# Variants of a minibinder against hydrogenase assembly chaperone HypC/HupF

The target was the bacterial hydrogenase assembly chaperone HypC/HupF.

Target sequence: MCLGVPMQVVAVGEGEVVAEIDGVRKEASLMLLDEEVRVGDFVIVHAGFAISKLDEEDAQETLRLMREVFRPEDMA

Starting binder sequence: HLRGRVRRYAREVRRYMQKHMGGDPEAAYMFGRIMELMPDVAKDRLLKVLIRLFRLAARAGPGEARRIIRIIRSLLLIIYVIAEIRAAAAQ

The two are predicted to dock like this:
């Protein structure tokens, strides 16, 4: 489980979402986002808040670029 | 040598951010914290990625340029969050 990676939204409620990566689910408040979030979108979660939204294509590209910056040995 | 290269690349990235991101104060703050908190090896890798992305955005049509700038913001945010979490955990 890696902090700061995009997580996929699997459920949207009133003012919050449930996001998932690798079978791990986290709830996140939408209080800090100005934009609509839908199931299938990706969010960056920090301290219980969704702090950014990405579509799937942008999330995949962002993850790929992050791996260029952080090698596996750096992620321990 | 690595420290000199990091300094030069950081200066170049700050110029790109001013030109292409309109002096976005949140992005500037995050970038500054990243440069403060990360080791030089990781900073060098990030700066190379950022320079490449800004150069691609400069050559792209308006829609693709906006998408690339959006990706830059997301990358800065993710790296910033990781850097701050690591710094907090190290105390």
């Amino acid at each position: 489980m890696c902090l700061g990676v995009p997580m996929q939204v699997v459920a949207v409620g009133e003012g919050e979402v449930v996001a998932e990566i690798d079978g791990v689910r986290k709830e996140a408040s939408l209080m800090l986002l100005d934009e609509e979030v839908r199931v299938g979108d990706f969010v960056i979660v920090h301290a219980g808040f969704a702090i950014s939204k990405l579509d799937e294509e942008d999330a995949q590209e962002t993850l790929r670029l992050m791996r260029e910056v952080f090698r596996p040995e750096d992620m321990a | 040598h690595l420290r000199g290269r990091v300094r030069r690349y950081a200066r170049e990235v700050r110029r790109y951010m001013q030109k292409h991101m309109g002096g976005d104060p949140e992005a500037a703050y995050m970038f500054g914290r990243i440069m403060e908190l990360m080791p030089d090896v990781a900073k060098d890798r990030l700066l190379k990625v950022l320079i490449r992305l800004f150069r691609l955005a400069a050559r792209a049509g308006p829609g693709e340029a906006r998408r690339i700038i959006r990706i830059i913001r997301s990358l800065l945010l993710i790296i910033y969050v990781i850097a701050e979490i690591r710094a907090a955990a190290a105390q």

All structures and binding effects described here were predicted by computation, and none was measured experimentally.

## 1. I71H and L77W

Together, I71H and L77W in binder helix 4 were predicted to be deleterious. His71 kept target Asp58 but traded Glu61 for Thr62. Leu77 had rested on target strand residues Ile44 and Ile51, whereas tryptophan only grazed Ile51 and Ser52, perhaps because of its bulk. The starting sequence remained the working design.

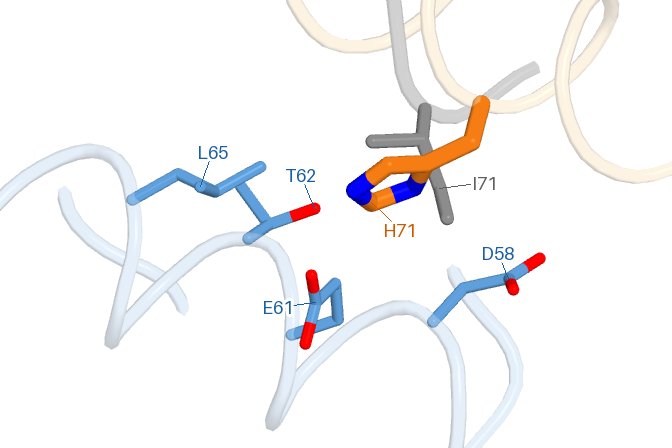
I71H near target Asp58, Glu61 and Thr62, with the old side chain gray, the new one orange and target residues blue. The close-ups each come from a single predicted structure, whose polar contacts are dashed; the text counts only contacts that most of the models share.

## 2. V49G and I78L

Combining V49G in helix 3 with I78L in helix 4 was predicted to be strongly deleterious. No reliable binding arrangement emerged. Val49 had contacted target Leu65 and Glu68, and Ile78 target Pro6, Ile44 and Met66. Glycine may have removed packing and loosened the helix, although its effect was not isolated.

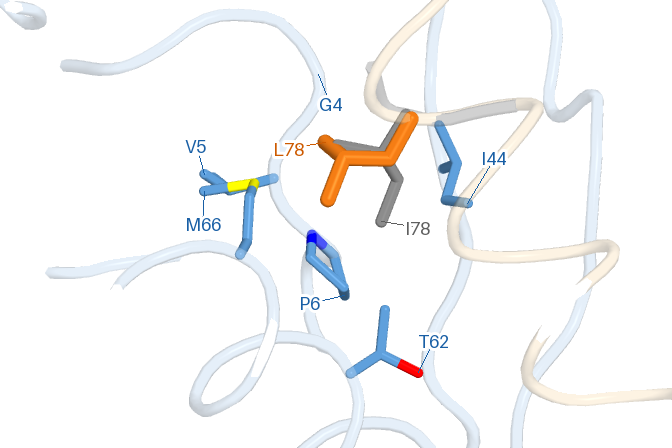
I78L superimposed on the earlier pose, near target Pro6, Ile44 and Met66.

## 3. A42E and I79T

The mutant carrying A42E in helix 3 and I79T in helix 4 was predicted to be beneficial and became the working design. Ala42 had only brushed target Val69, while the longer glutamate reached Phe70. Thr79 kept isoleucine's contact with target Phe70 but lost Val69. Added packing around this loop phenylalanine may explain the gain.

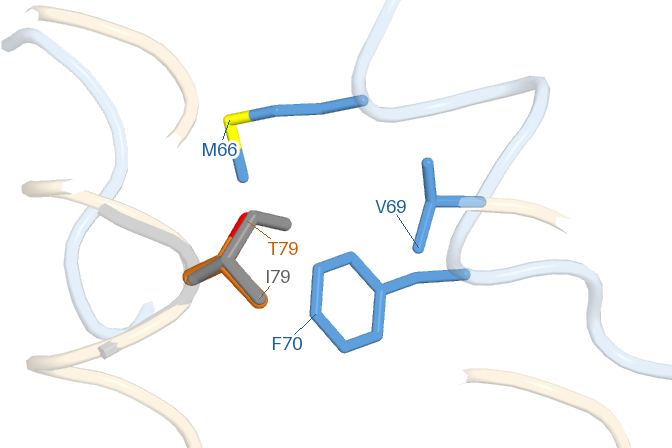
I79T beside target Met66, Val69 and Phe70.

## 4. E42P and I82K

A neutral effect was predicted for E42P with the helix 4 change I82K, and neither was kept. Pro42 lost target Phe70. Lys82 retained isoleucine's contact with that ring, adding packing on target Met66 and a hydrogen bond to the Leu3 backbone. Gains and losses may have cancelled.

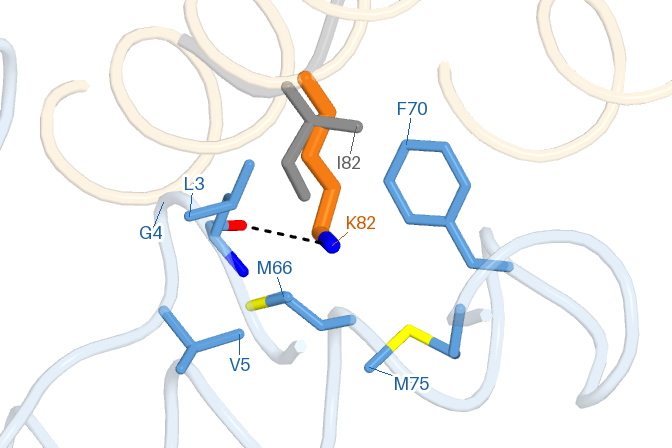
I82K among target Leu3, Met66 and Phe70.

## 5. I78L and R86M

I78L and R86M, both in helix 4, were predicted to be deleterious and were discarded. Leu78 preserved isoleucine's contacts and added target Val5. Arg86 had lain against target Phe70, but methionine found no stable partner. That loss, or leucine's different branching, could have been responsible.

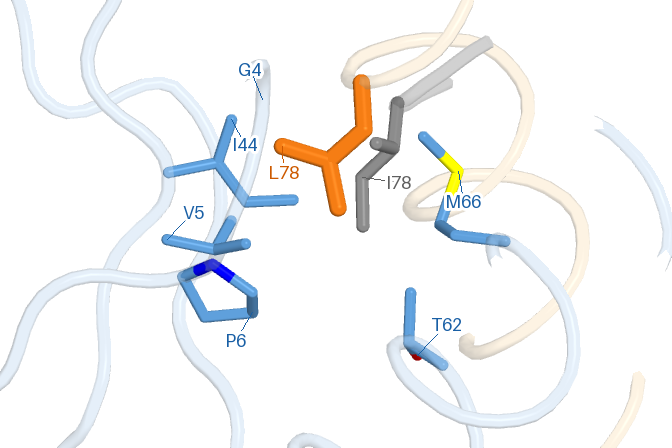
I78L with target Gly4, Val5, Pro6, Ile44 and Met66.

## 6. E42F and L75E

Pairing E42F with L75E in helix 4 was predicted to be strongly deleterious. The complex could not be modelled with confidence. Glu42 had contacted target Phe70, and Leu75 target Leu65 and Met66. Placing a charge against those nonpolar helix residues was plausibly costly, though Phe42 in the binder may have contributed.

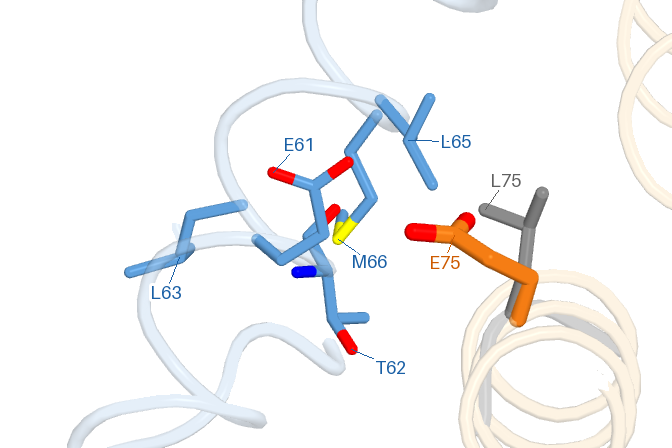
L75E overlaid on the earlier pose, beside target Leu65 and Met66.

## 7. V81N and R86F

The helix 4 changes V81N and R86F were predicted to be deleterious. Position 81 moved from target His46 to Ile51, and position 86 from target Phe70 to Leu3. Binder Leu77 also lost target Ile44 and Ile51, suggesting that the helix sat less well on the strands. The working design stood.

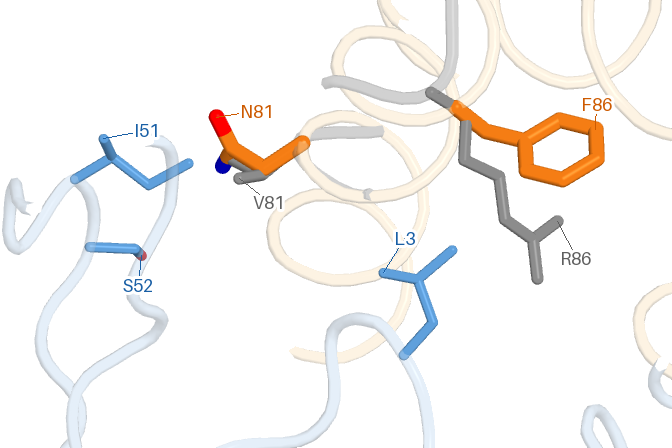
V81N and R86F near target Leu3, Ile51 and Ser52, with the old binder superimposed on the new pose.

## 8. R52E and L75A

R52E in helix 3, together with L75A, was predicted to be neutral and was not retained. Arg52's salt bridge to target Glu68 disappeared, and Ala75 only skimmed target Thr62 and Met66 in place of leucine's fuller packing. Binder Val49 regained target Leu65, but the contacts did not clearly explain this tolerance.

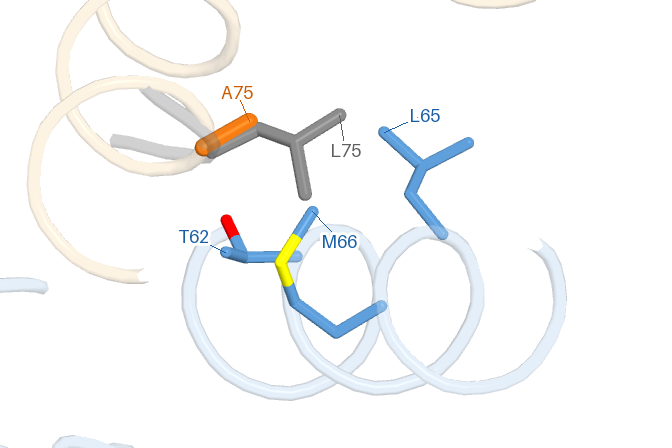
L75A facing target Thr62, Leu65 and Met66.

## 9. R45E and I82L

The prediction for R45E in helix 3 with I82L was strongly deleterious. Arg45 had hydrogen-bonded to the backbone of target Val69 and leaned on Val69 and Arg71, while Ile82 had met target Phe70. Without a dependable model of the mutant complex, the cause remained unresolved.

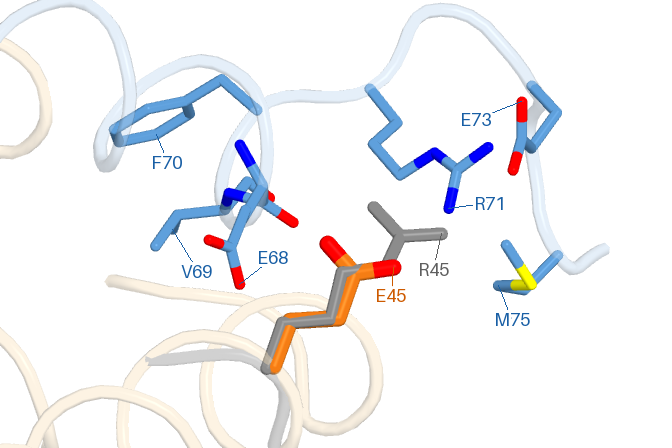
R45E placed on the earlier pose, near target Val69, Phe70 and Arg71.

## 10. I71T and L75I

I71T plus L75I was predicted to be neutral, leaving the working design unchanged. Thr71 gave up isoleucine's packing on target Asp58 and Glu61 for glancing contacts. Ile75 met target Leu65 and Met66 as leucine had, consistent with this patch accepting several aliphatic shapes.

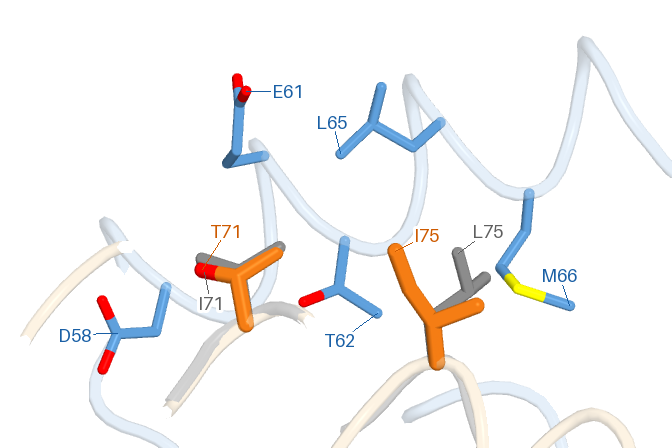
L75I and I71T along target Asp58, Glu61, Leu65 and Met66.

## 11. M38L and L46M

The loop change M38L and the helix 3 change L46M were jointly predicted to be neutral and were not adopted. Position 38 still contacted target Phe70, and position 46 target Val69. Leucine and methionine, similar in size and both nonpolar, appeared interchangeable here.

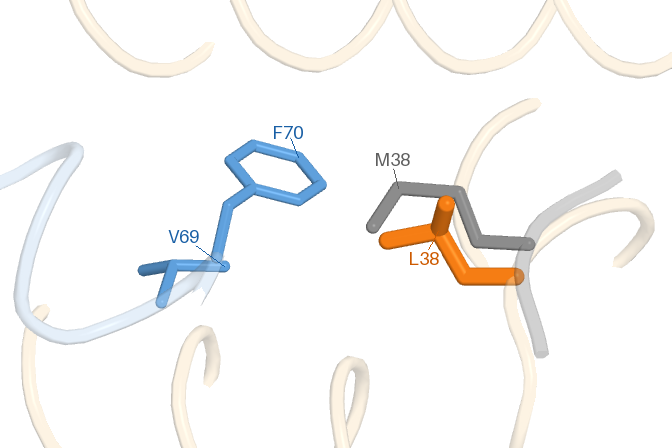
M38L next to target Val69 and Phe70.

## 12. L46R and S74F

Introducing L46R with S74F in helix 4 was predicted to be strongly deleterious. No credible complex was obtained. Leu46 had touched target Val69, and Ser74 target Thr62. Charge at a nonpolar contact, a large ring in a tight space, or both may have disrupted the fit.

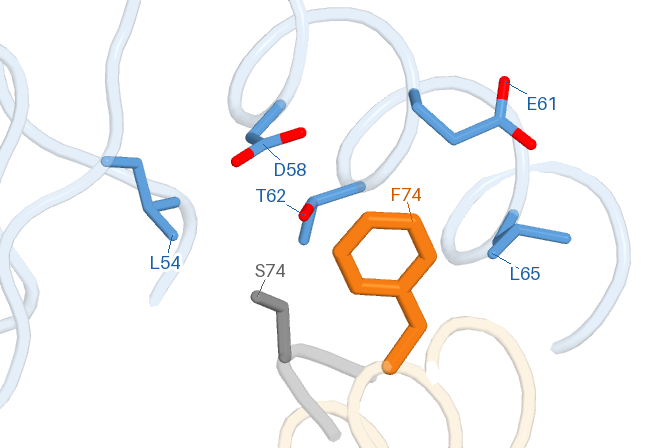
S74F with target Leu54, Asp58 and Thr62.

## 13. E42M and V81T

A deleterious effect was predicted for E42M with V81T, and both were dropped. Met42 kept target Phe70 and added Asp74, but Thr81 lost valine's contact with target His46. Binder Ile78 and Ile85 also lost target Gly4 and Leu3, respectively, suggesting looser packing along helix 4.

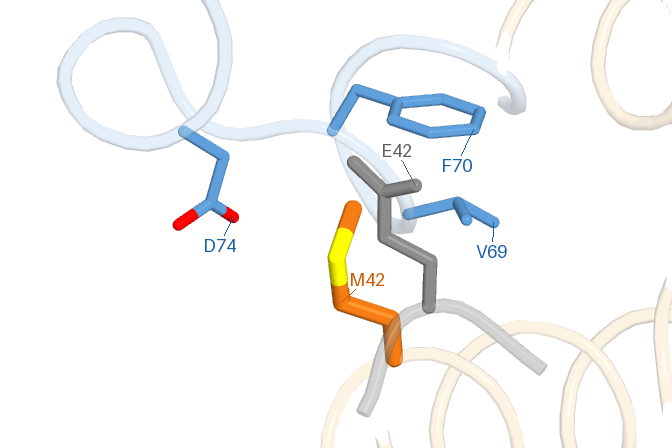
E42M beside target Val69, Phe70 and Asp74.

## 14. L53E and I85E

L53E in helix 3 and I85E in helix 4 were predicted to be beneficial and entered the working design. Ile85 had packed against target Leu3 and His46; glutamate lost the former but hydrogen-bonded to the histidine. Glu53 engaged target Leu65 more fully than leucine had, despite approaching the like-charged Glu61. Either new interaction could have helped.

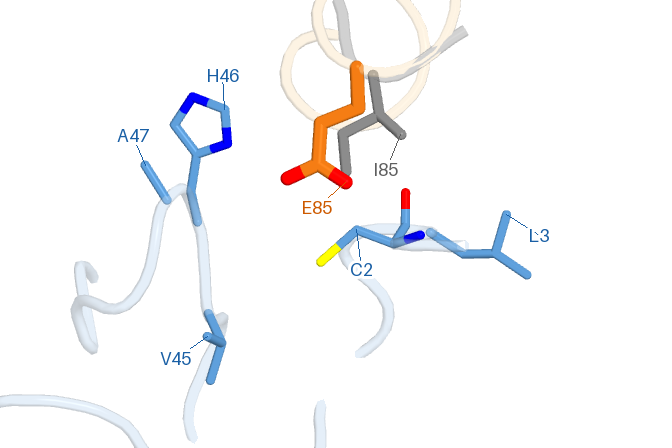
I85E near target Leu3 and His46.

## 15. I71K and I78M

The I71K and I78M mutant was predicted to be deleterious and was set aside. Lys71 formed a salt bridge with target Glu61, but lost Asp58 and approached the positive Arg64. Met78 exchanged target Gly4 for Thr62. Repulsion or a poorer fit may have outweighed the new ion pair.

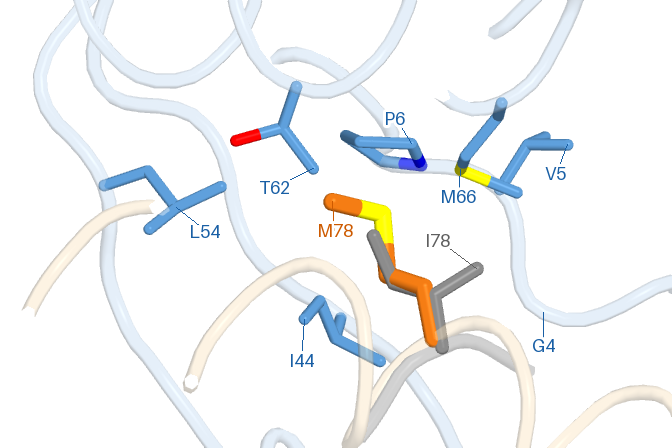
I78M among target Gly4, Pro6, Ile44, Thr62 and Met66.

## 16. R45D and I78S

R45D with I78S was predicted to be strongly beneficial, and both changes were kept. Asp45 stayed on target Val69, shedding arginine's proximity to the like-charged Arg71 and its salt bridge to Asp74, which binder Arg86 took over. Ser78 gave up target Pro6 and Ile44, kept Met66 and hydrogen-bonded to the Gly4 backbone. That bond and the rearranged charges were both plausible contributors.

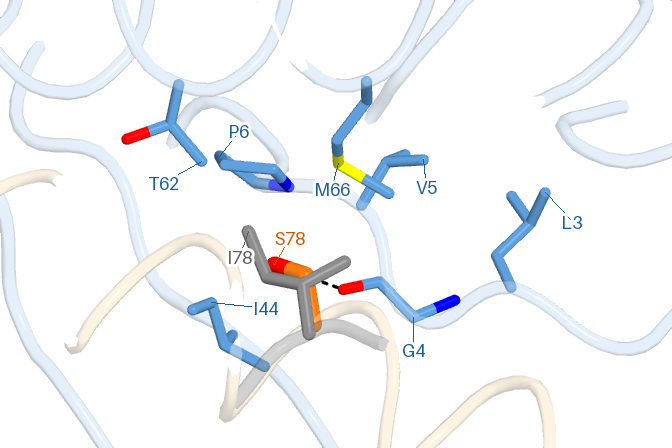
I78S with target Gly4, Pro6, Ile44 and Met66.

## Final design and interface preferences

The best design was mutant 16, which carried A42E, R45D, L53E, I78S, I79T and I85E and was predicted to bind far better than the start.

Final binder sequence: HLRGRVRRYAREVRRYMQKHMGGDPEAAYMFGRIMELMPDVEKDDLLKVLIREFRLAARAGPGEARRIIRIIRSLLLSTYVIAEERAAAAQ

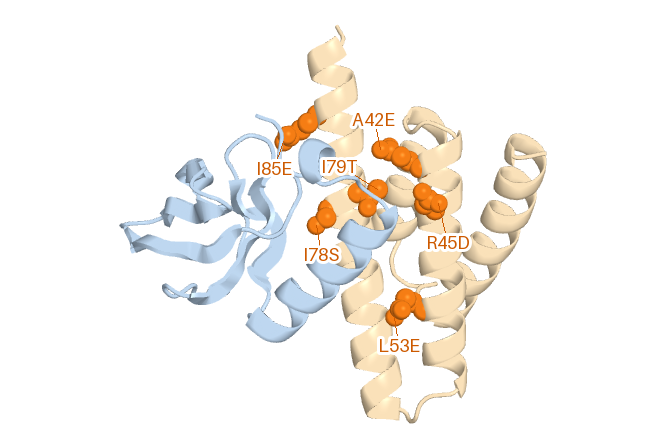
The final complex, with the target pale blue, the binder pale orange and side chains differing from the start as orange spheres.

The predictions favored largely nonpolar coverage of target Leu65, Met66, Val69 and Phe70, supplied by binder Met38, Leu46, Val49, Leu75 and Ile82 with help from Glu42, Glu53 and Thr79. Binder Leu77 covered target Ile44 and Ile51, and binder Val81 met target His46.

They also favored specific polar partners: a small hydroxyl at binder position 78 for the target Gly4 backbone, glutamate at 85 for target His46, and aspartate at 45 against target Val69. Binder Arg67 and Arg70 paired with target Asp58, and binder Arg86 with target Asp74, whereas the salt bridge from binder Arg52 appeared dispensable.

Because every mutant carried paired changes, these single-position preferences remained inferences. With that limit, the predictions argued against glycine at binder position 49, arginine at 46, glutamate at 75, large aromatic rings at 74 or 77, and polar replacements at 81.